User: The target is a DUF4258 domain-containing protein from Actinomycetota.

Target sequence: MESEPIILDSAHRHGVTDAAMLHALRYPVRHFVQDDAMTMFIGPDETGILVEVGVIEWHGVIAIAHAMRPARSKYLR

Starting nanobody, numbered sequentially: QVQLQESGGGLVQAGGSLRLSCAASRSIFSNYYMNWYRQPPGMQRELVATIEPDGYIKYADSVKGRFTISRDRARNTVYLQMNSLKPEDTGVYYCNADRRLPGTAVRFDYWGQGTQVTVSS

Structure prediction before any mutation:
């Protein structure tokens, strides 16, 4: 029974807060598979700014490995 | 990544039995819902049976009492024992592994290529 992901150090590289990452995963506006291993979610943080959040399976657990705020424009139509 | 490979399909007469196997490329049963779906000719894919990570099992009403889902953790394999087969059971049977993180849209969803089951009258 899983309730939340592990957040890896790599996800903090661009200063996105844990709360922003989790909010975007709760209410994504789109998602896609990147590089066979990462699923990228695009969704708002608590203030409505779109963030990108990259999720992987890491050693049997679900982990956030990447986040960027705002989401890069190439992922926004 | 999880790769799933079904086997055991074939042609069988009504009233007969088949056992389908789904081999997973790694250990997944602690975290994944394991499902069998089938797609009858010209129809949409439908859920047949589920075994949950905790071991709870569910069946579609149309197969209860005739089909049994099981798993072998040592072989990373899920089975579907199909008894008292009917022509209506004809279709492509797909193995599916599904893992979701509750409260989010995060989902890992893997499908096998399918195995054909044909039940002749």

Reply: All structures and binding changes here are computational predictions, unconfirmed by measurement.

User: What does A105M do? In the binder's CDR3, A105 rests against target P28 and forms a backbone hydrogen bond with L25.

Reply: The modelled interface deteriorates, and the mutant has no reliable pose. Methionine may be too bulky where the loop runs so close to the target.

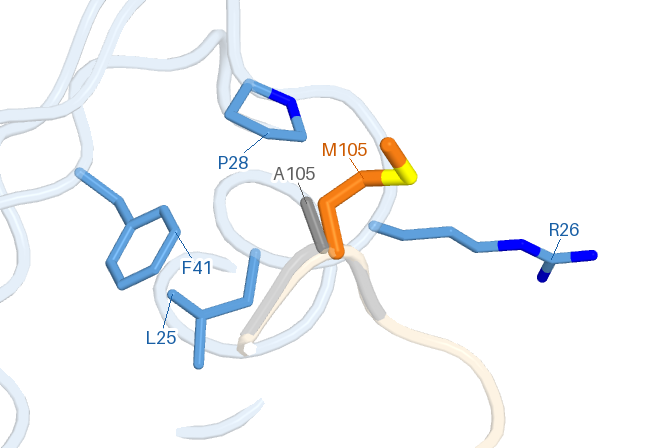
A105M near target L25, P28 and F41, with the old side chain gray, the new one orange and target residues blue. The close-ups each come from a single predicted structure, whose polar contacts are dashed; only those that persist from model to model count as bonds in the text.

User: Binder R26, in CDR1, forms a salt bridge with target E57. What about R26K?

Reply: It is predicted to be neutral, so the parent sequence stays. Lysine finds no lasting contact, and binder F108 loses target I56. The salt bridge appears dispensable here.

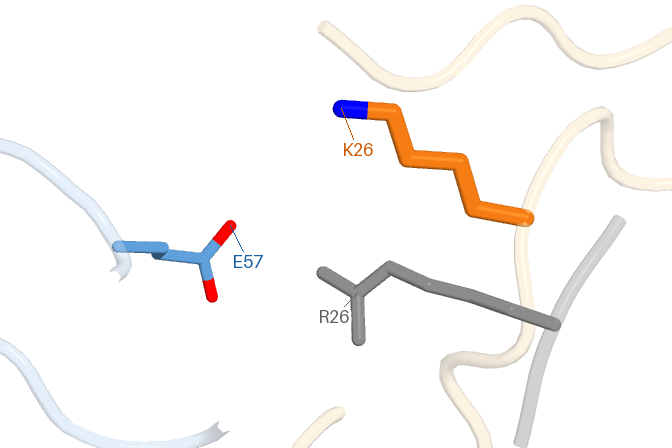
R26K beside target E57.

User: And F108I? This CDR3 phenylalanine lies against target strand residues I56, E57 and I62.

Reply: The mutant underperforms badly in silico, with no dependable placement. A smaller, branched side chain probably cannot cover the strands as the flat ring does.

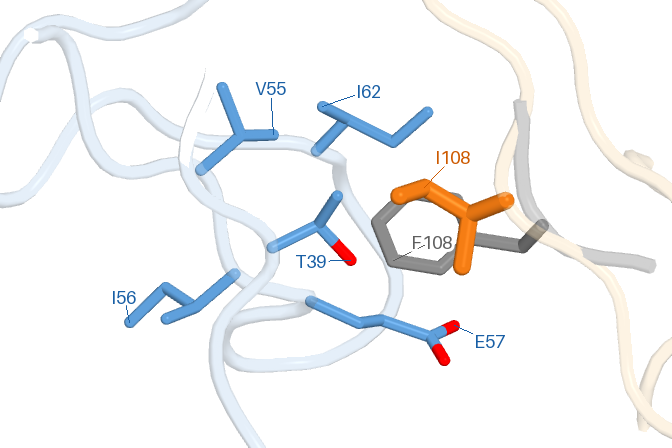
F108I with target I56, E57 and I62.

User: How does T104M/V106Q/D109G fare in CDR3? T104 touches target L25, V106 touches L25, F41 and V55, and D109 has no stable partner.

Reply: The modelled interface improves, and this mutant becomes the parent sequence. The pose shifts: M104 reaches target P5, L22, L25 and R26, Q106 hydrogen-bonds to the target R26 backbone while touching P28 and F41, and G109 grazes T39.

Binder Q1 gains target A37, L101 trades E4 and P5 for L25 and F41, and R99 loses its salt bridge to E2. Wider coverage of the target helix and the new hydrogen bond may help, but this mutant cannot separate the contributions.

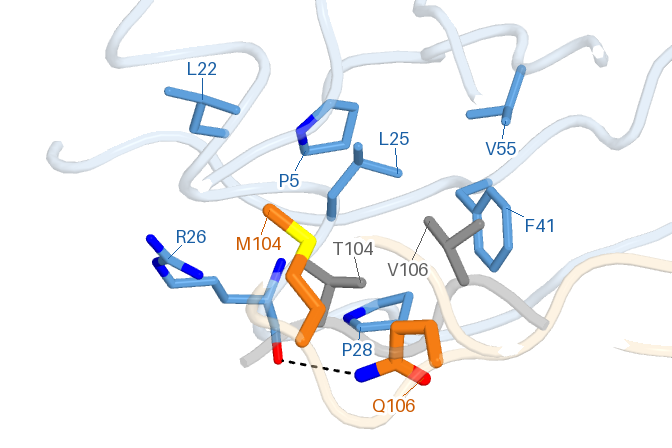
T104M and V106Q among target L22, L25, R26, P28 and F41.

User: What about Y32I/G103K/Y110D? Y32, in CDR1, leans on and hydrogen-bonds to target E57. In CDR3, the G103 backbone bonds to target R26, and Y110 brushes E57.

Reply: It is predicted to bind far worse, with no convincing pose. Losing the Y32 hydrogen bond, crowding the loop and placing an acid near E57 are all possible causes.

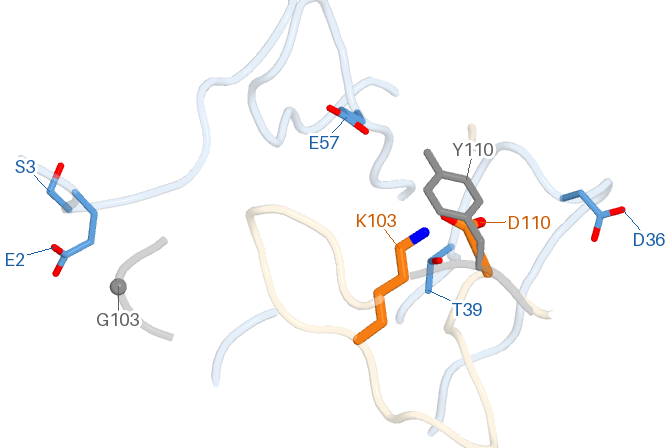
G103K and Y110D overlaid on the parent pose, near target E2, S3 and E57.

User: Consider R26K/R99H/Q106W. Binder R26 and CDR3's R99 both form salt bridges with target E57, and R99 also bonds to the G60 backbone and touches I62. Q106 contacts target P28, F41 and the R26 backbone.

Reply: The modelled interface deteriorates sharply, leaving the pose uncertain. R26K was tolerated alone in the starting design, so suspicion falls on histidine's shorter reach or tryptophan's bulk.

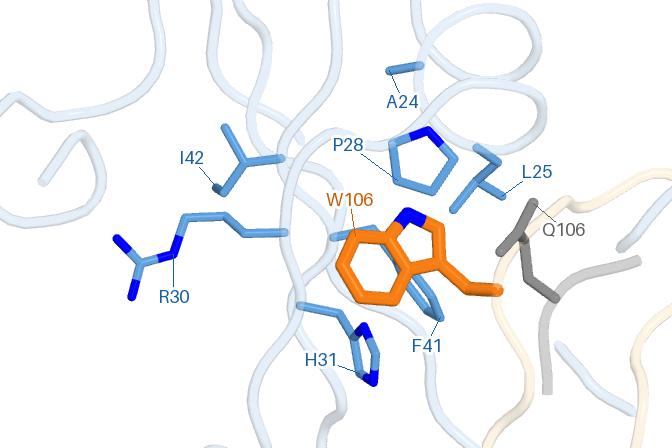
Q106W overlaid on the parent pose, near target L25, P28 and F41.

User: What does Y32H do alone, given the tyrosine's packing and hydrogen bond with target E57?

Reply: It is predicted to be strongly deleterious, and no reliable pose emerges. Histidine can donate a hydrogen bond, but probably cannot reach as far as tyrosine's hydroxyl.

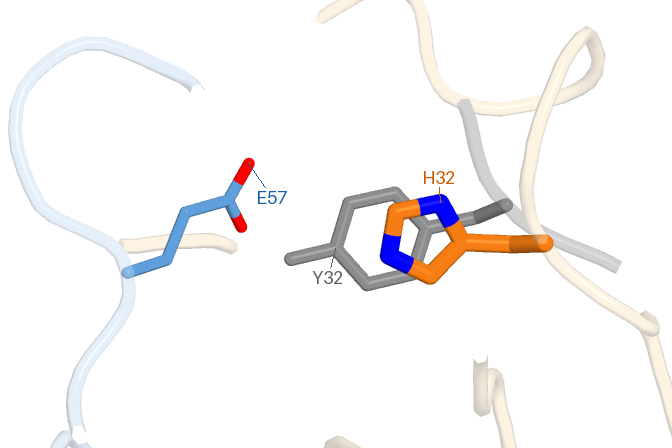
Y32H beside target E57.

User: And Y32H/P102Y/Y110N? Y32 bonds to target E57, Y110 skims it, and P102 in CDR3 sits against E4, P5 and I62.

Reply: This mutant falls far behind the parent sequence in silico and has no settled pose. Y32H alone could account for that, so the other mutations cannot be judged.

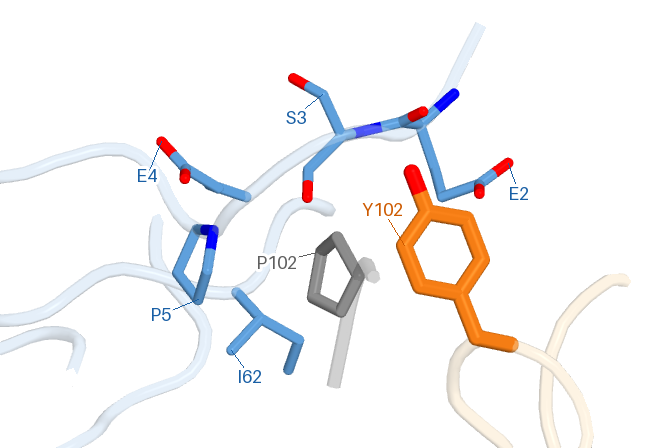
P102Y overlaid on the parent pose, near target E4, P5 and I62.

User: In CDR3, L101 touches target L25, F41 and I62. What happens with L101I?

Reply: It is predicted to bind far better and becomes the parent sequence. I101 keeps those partners and adds P5 and V55, while binder P102 gives up P5. The two side chains are the same size, so isoleucine's branching nearer the backbone probably fits this hydrophobic patch between helix and strands more snugly.

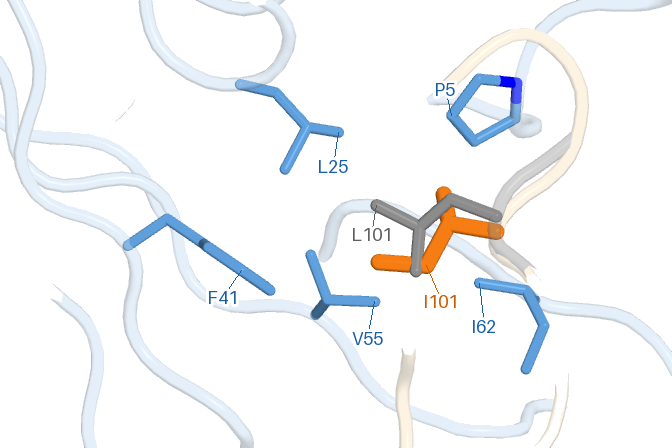
L101I among target P5, L25, F41, V55 and I62.

User: How about R100Y/P102A/Y110S in CDR3? R100 grazes target I62, P102 touches E4 and I62, and Y110 now hydrogen-bonds to E57.

Reply: The mutant underperforms by a wide margin in silico, without a trustworthy pose. Alanine may loosen the loop and serine is probably too short to reach E57, though no mutation is isolated.

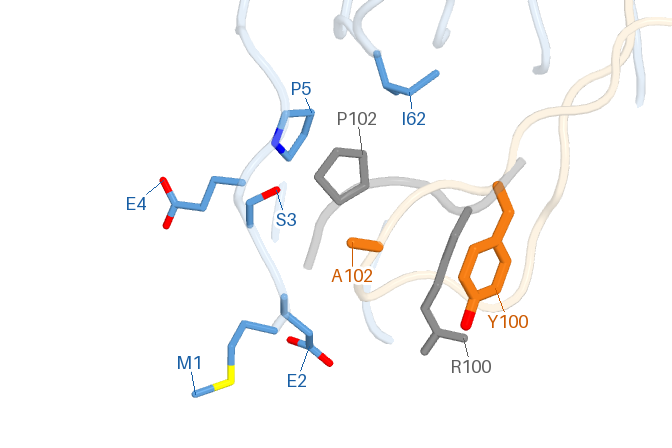
R100Y and P102A near target E4, P5 and I62.

User: What of R26K/Y32F/Q106Y? Binder R26 and Y32 engage target E57, while Q106 touches L25, P28 and F41 and bonds to the target R26 backbone.

Reply: Predicted binding is much worse, and the pose is unresolved. Phenylalanine lacks the hydroxyl that bonds to E57, and a ring may not replace glutamine's amide. Either could be responsible.

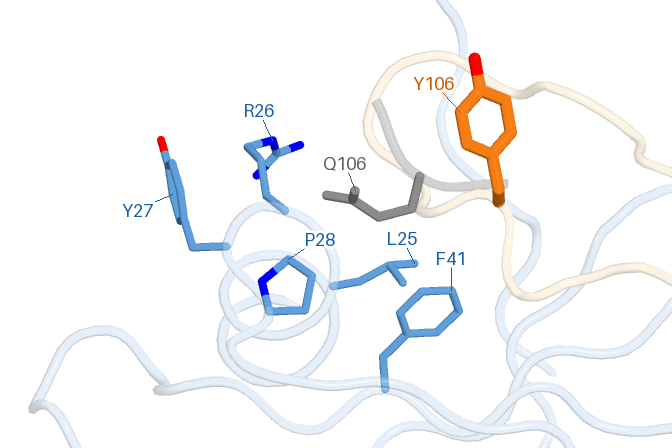
Q106Y overlaid on the parent pose, near target L25, R26, P28 and F41.

User: Binder G103 now makes a backbone-to-backbone hydrogen bond with target S3. What does G103M do?

Reply: The modelled interface deteriorates severely, with no credible placement. The loop may need glycine's small size or its freedom to adopt unusual backbone angles.

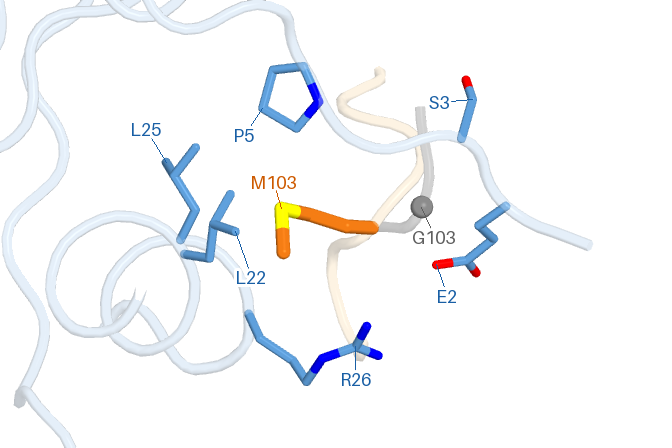
G103M near target S3, P5, L22 and R26.

User: And R99N/R107G/F108I, all in CDR3? R99 contacts target I62 and the G60 backbone, R107 lightly touches T39 and F41, and F108 spans T39, V55, I56, E57 and I62.

Reply: The combination is predicted to be highly deleterious and yields no reliable pose. F108I alone did the same to the starting design, so it may suffice here.

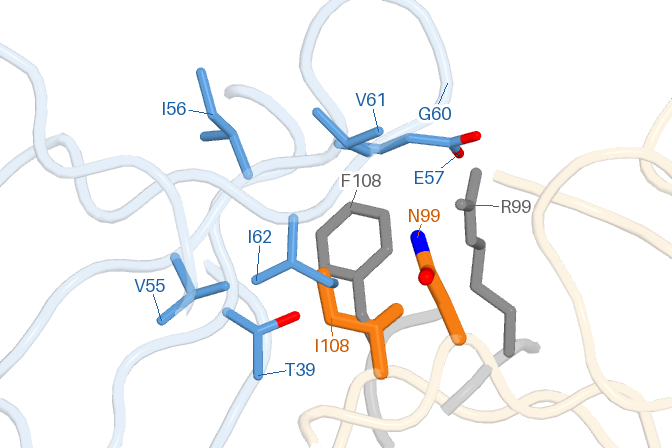
R99N and F108I near target V55, E57, G60 and I62.

User: What about R99Y by itself, where arginine bonds to the target G60 backbone and rests on I62?

Reply: It is predicted to bind much worse, with an uncertain pose. A rigid ring probably cannot imitate a long, flexible side chain that lies along I62 and still reaches the backbone.

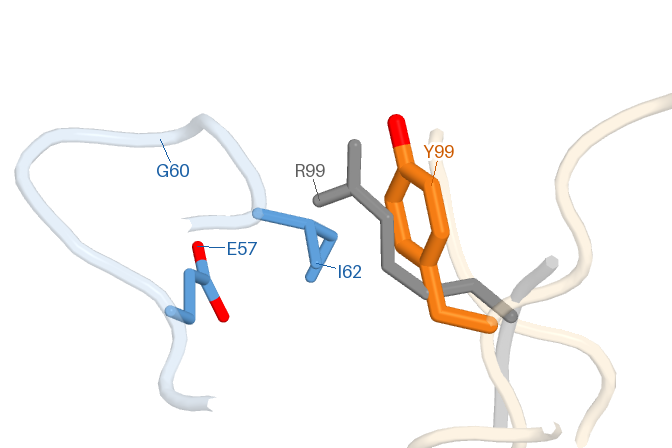
R99Y overlaid on the parent pose, near target E57, G60 and I62.

User: Q106V restores the starting residue, replacing a glutamine that touches target L25, P28 and F41 and bonds to the target R26 backbone. How does it fare?

Reply: It underperforms in silico. Valine keeps P28 and F41 but loses the hydrogen bond and L25, and binder I101 also loses L25. Glutamine therefore contributes in this background, probably by anchoring the loop to the helix.

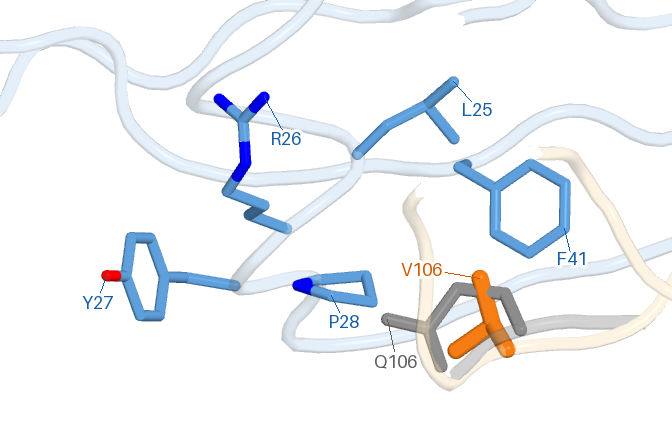
Q106V near target L25, R26, P28 and F41.

User: What does Y32I/F108Y/Y110F do? Y32 and Y110 hydrogen-bond to target E57, and F108 covers T39, V55, I56, E57 and I62.

Reply: The modelled interface deteriorates greatly, and no dependable pose remains. The mutations remove the hydroxyls that bond to E57 and add one against a largely nonpolar surface, but their effects cannot be separated.

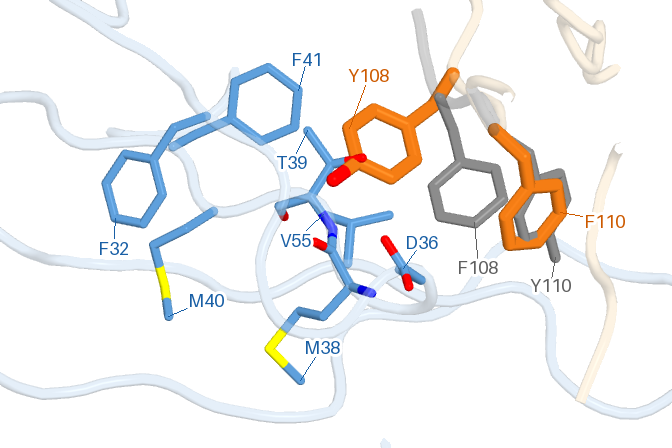
F108Y and Y110F overlaid on the parent pose, near target T39, F41 and V55.

User: Which design is best overall, and what does this target want?

Reply: The best carries L101I/T104M/V106Q/D109G. It is predicted to bind far better than the starting nanobody, with moderate confidence in the modelled interface.

Final sequence: QVQLQESGGGLVQAGGSLRLSCAASRSIFSNYYMNWYRQPPGMQRELVATIEPDGYIKYADSVKGRFTISRDRARNTVYLQMNSLKPEDTGVYYCNADRRIPGMAQRFGYWGQGTQVTVSS

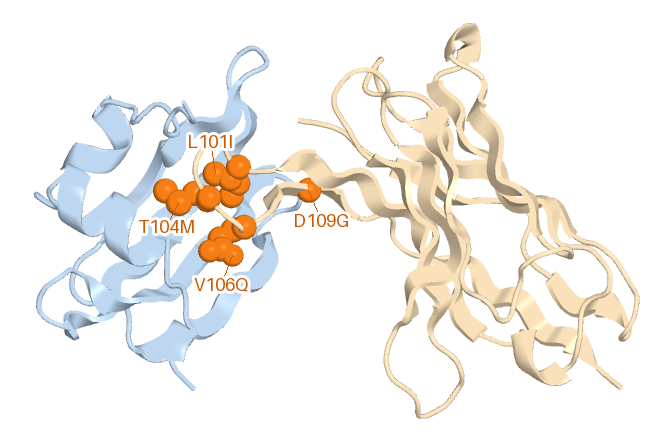
The final complex, with the target pale blue, the binder pale orange and side chains that differ from the start as orange spheres.

The predictions favor a CDR3 that fits the target's hydrophobic surface closely: isoleucine at binder position 101 against target L25, F41, V55 and I62, and phenylalanine at 108 across the strands. Methionine at 104 covers the helix, although it and G109 are never assessed alone.

The favored polar anchors are binder Q106 for the target R26 backbone, R99 for the G60 backbone and Y32 for E57. Binder Y110 and R26 also reach E57, but Y110 is never changed alone and the R26 salt bridge looks dispensable in the starting design.

The models argue against bulk at binder positions 103 and 105, losing the ring at 108, shortening Y32 or Q106, and replacing R99 with a ring.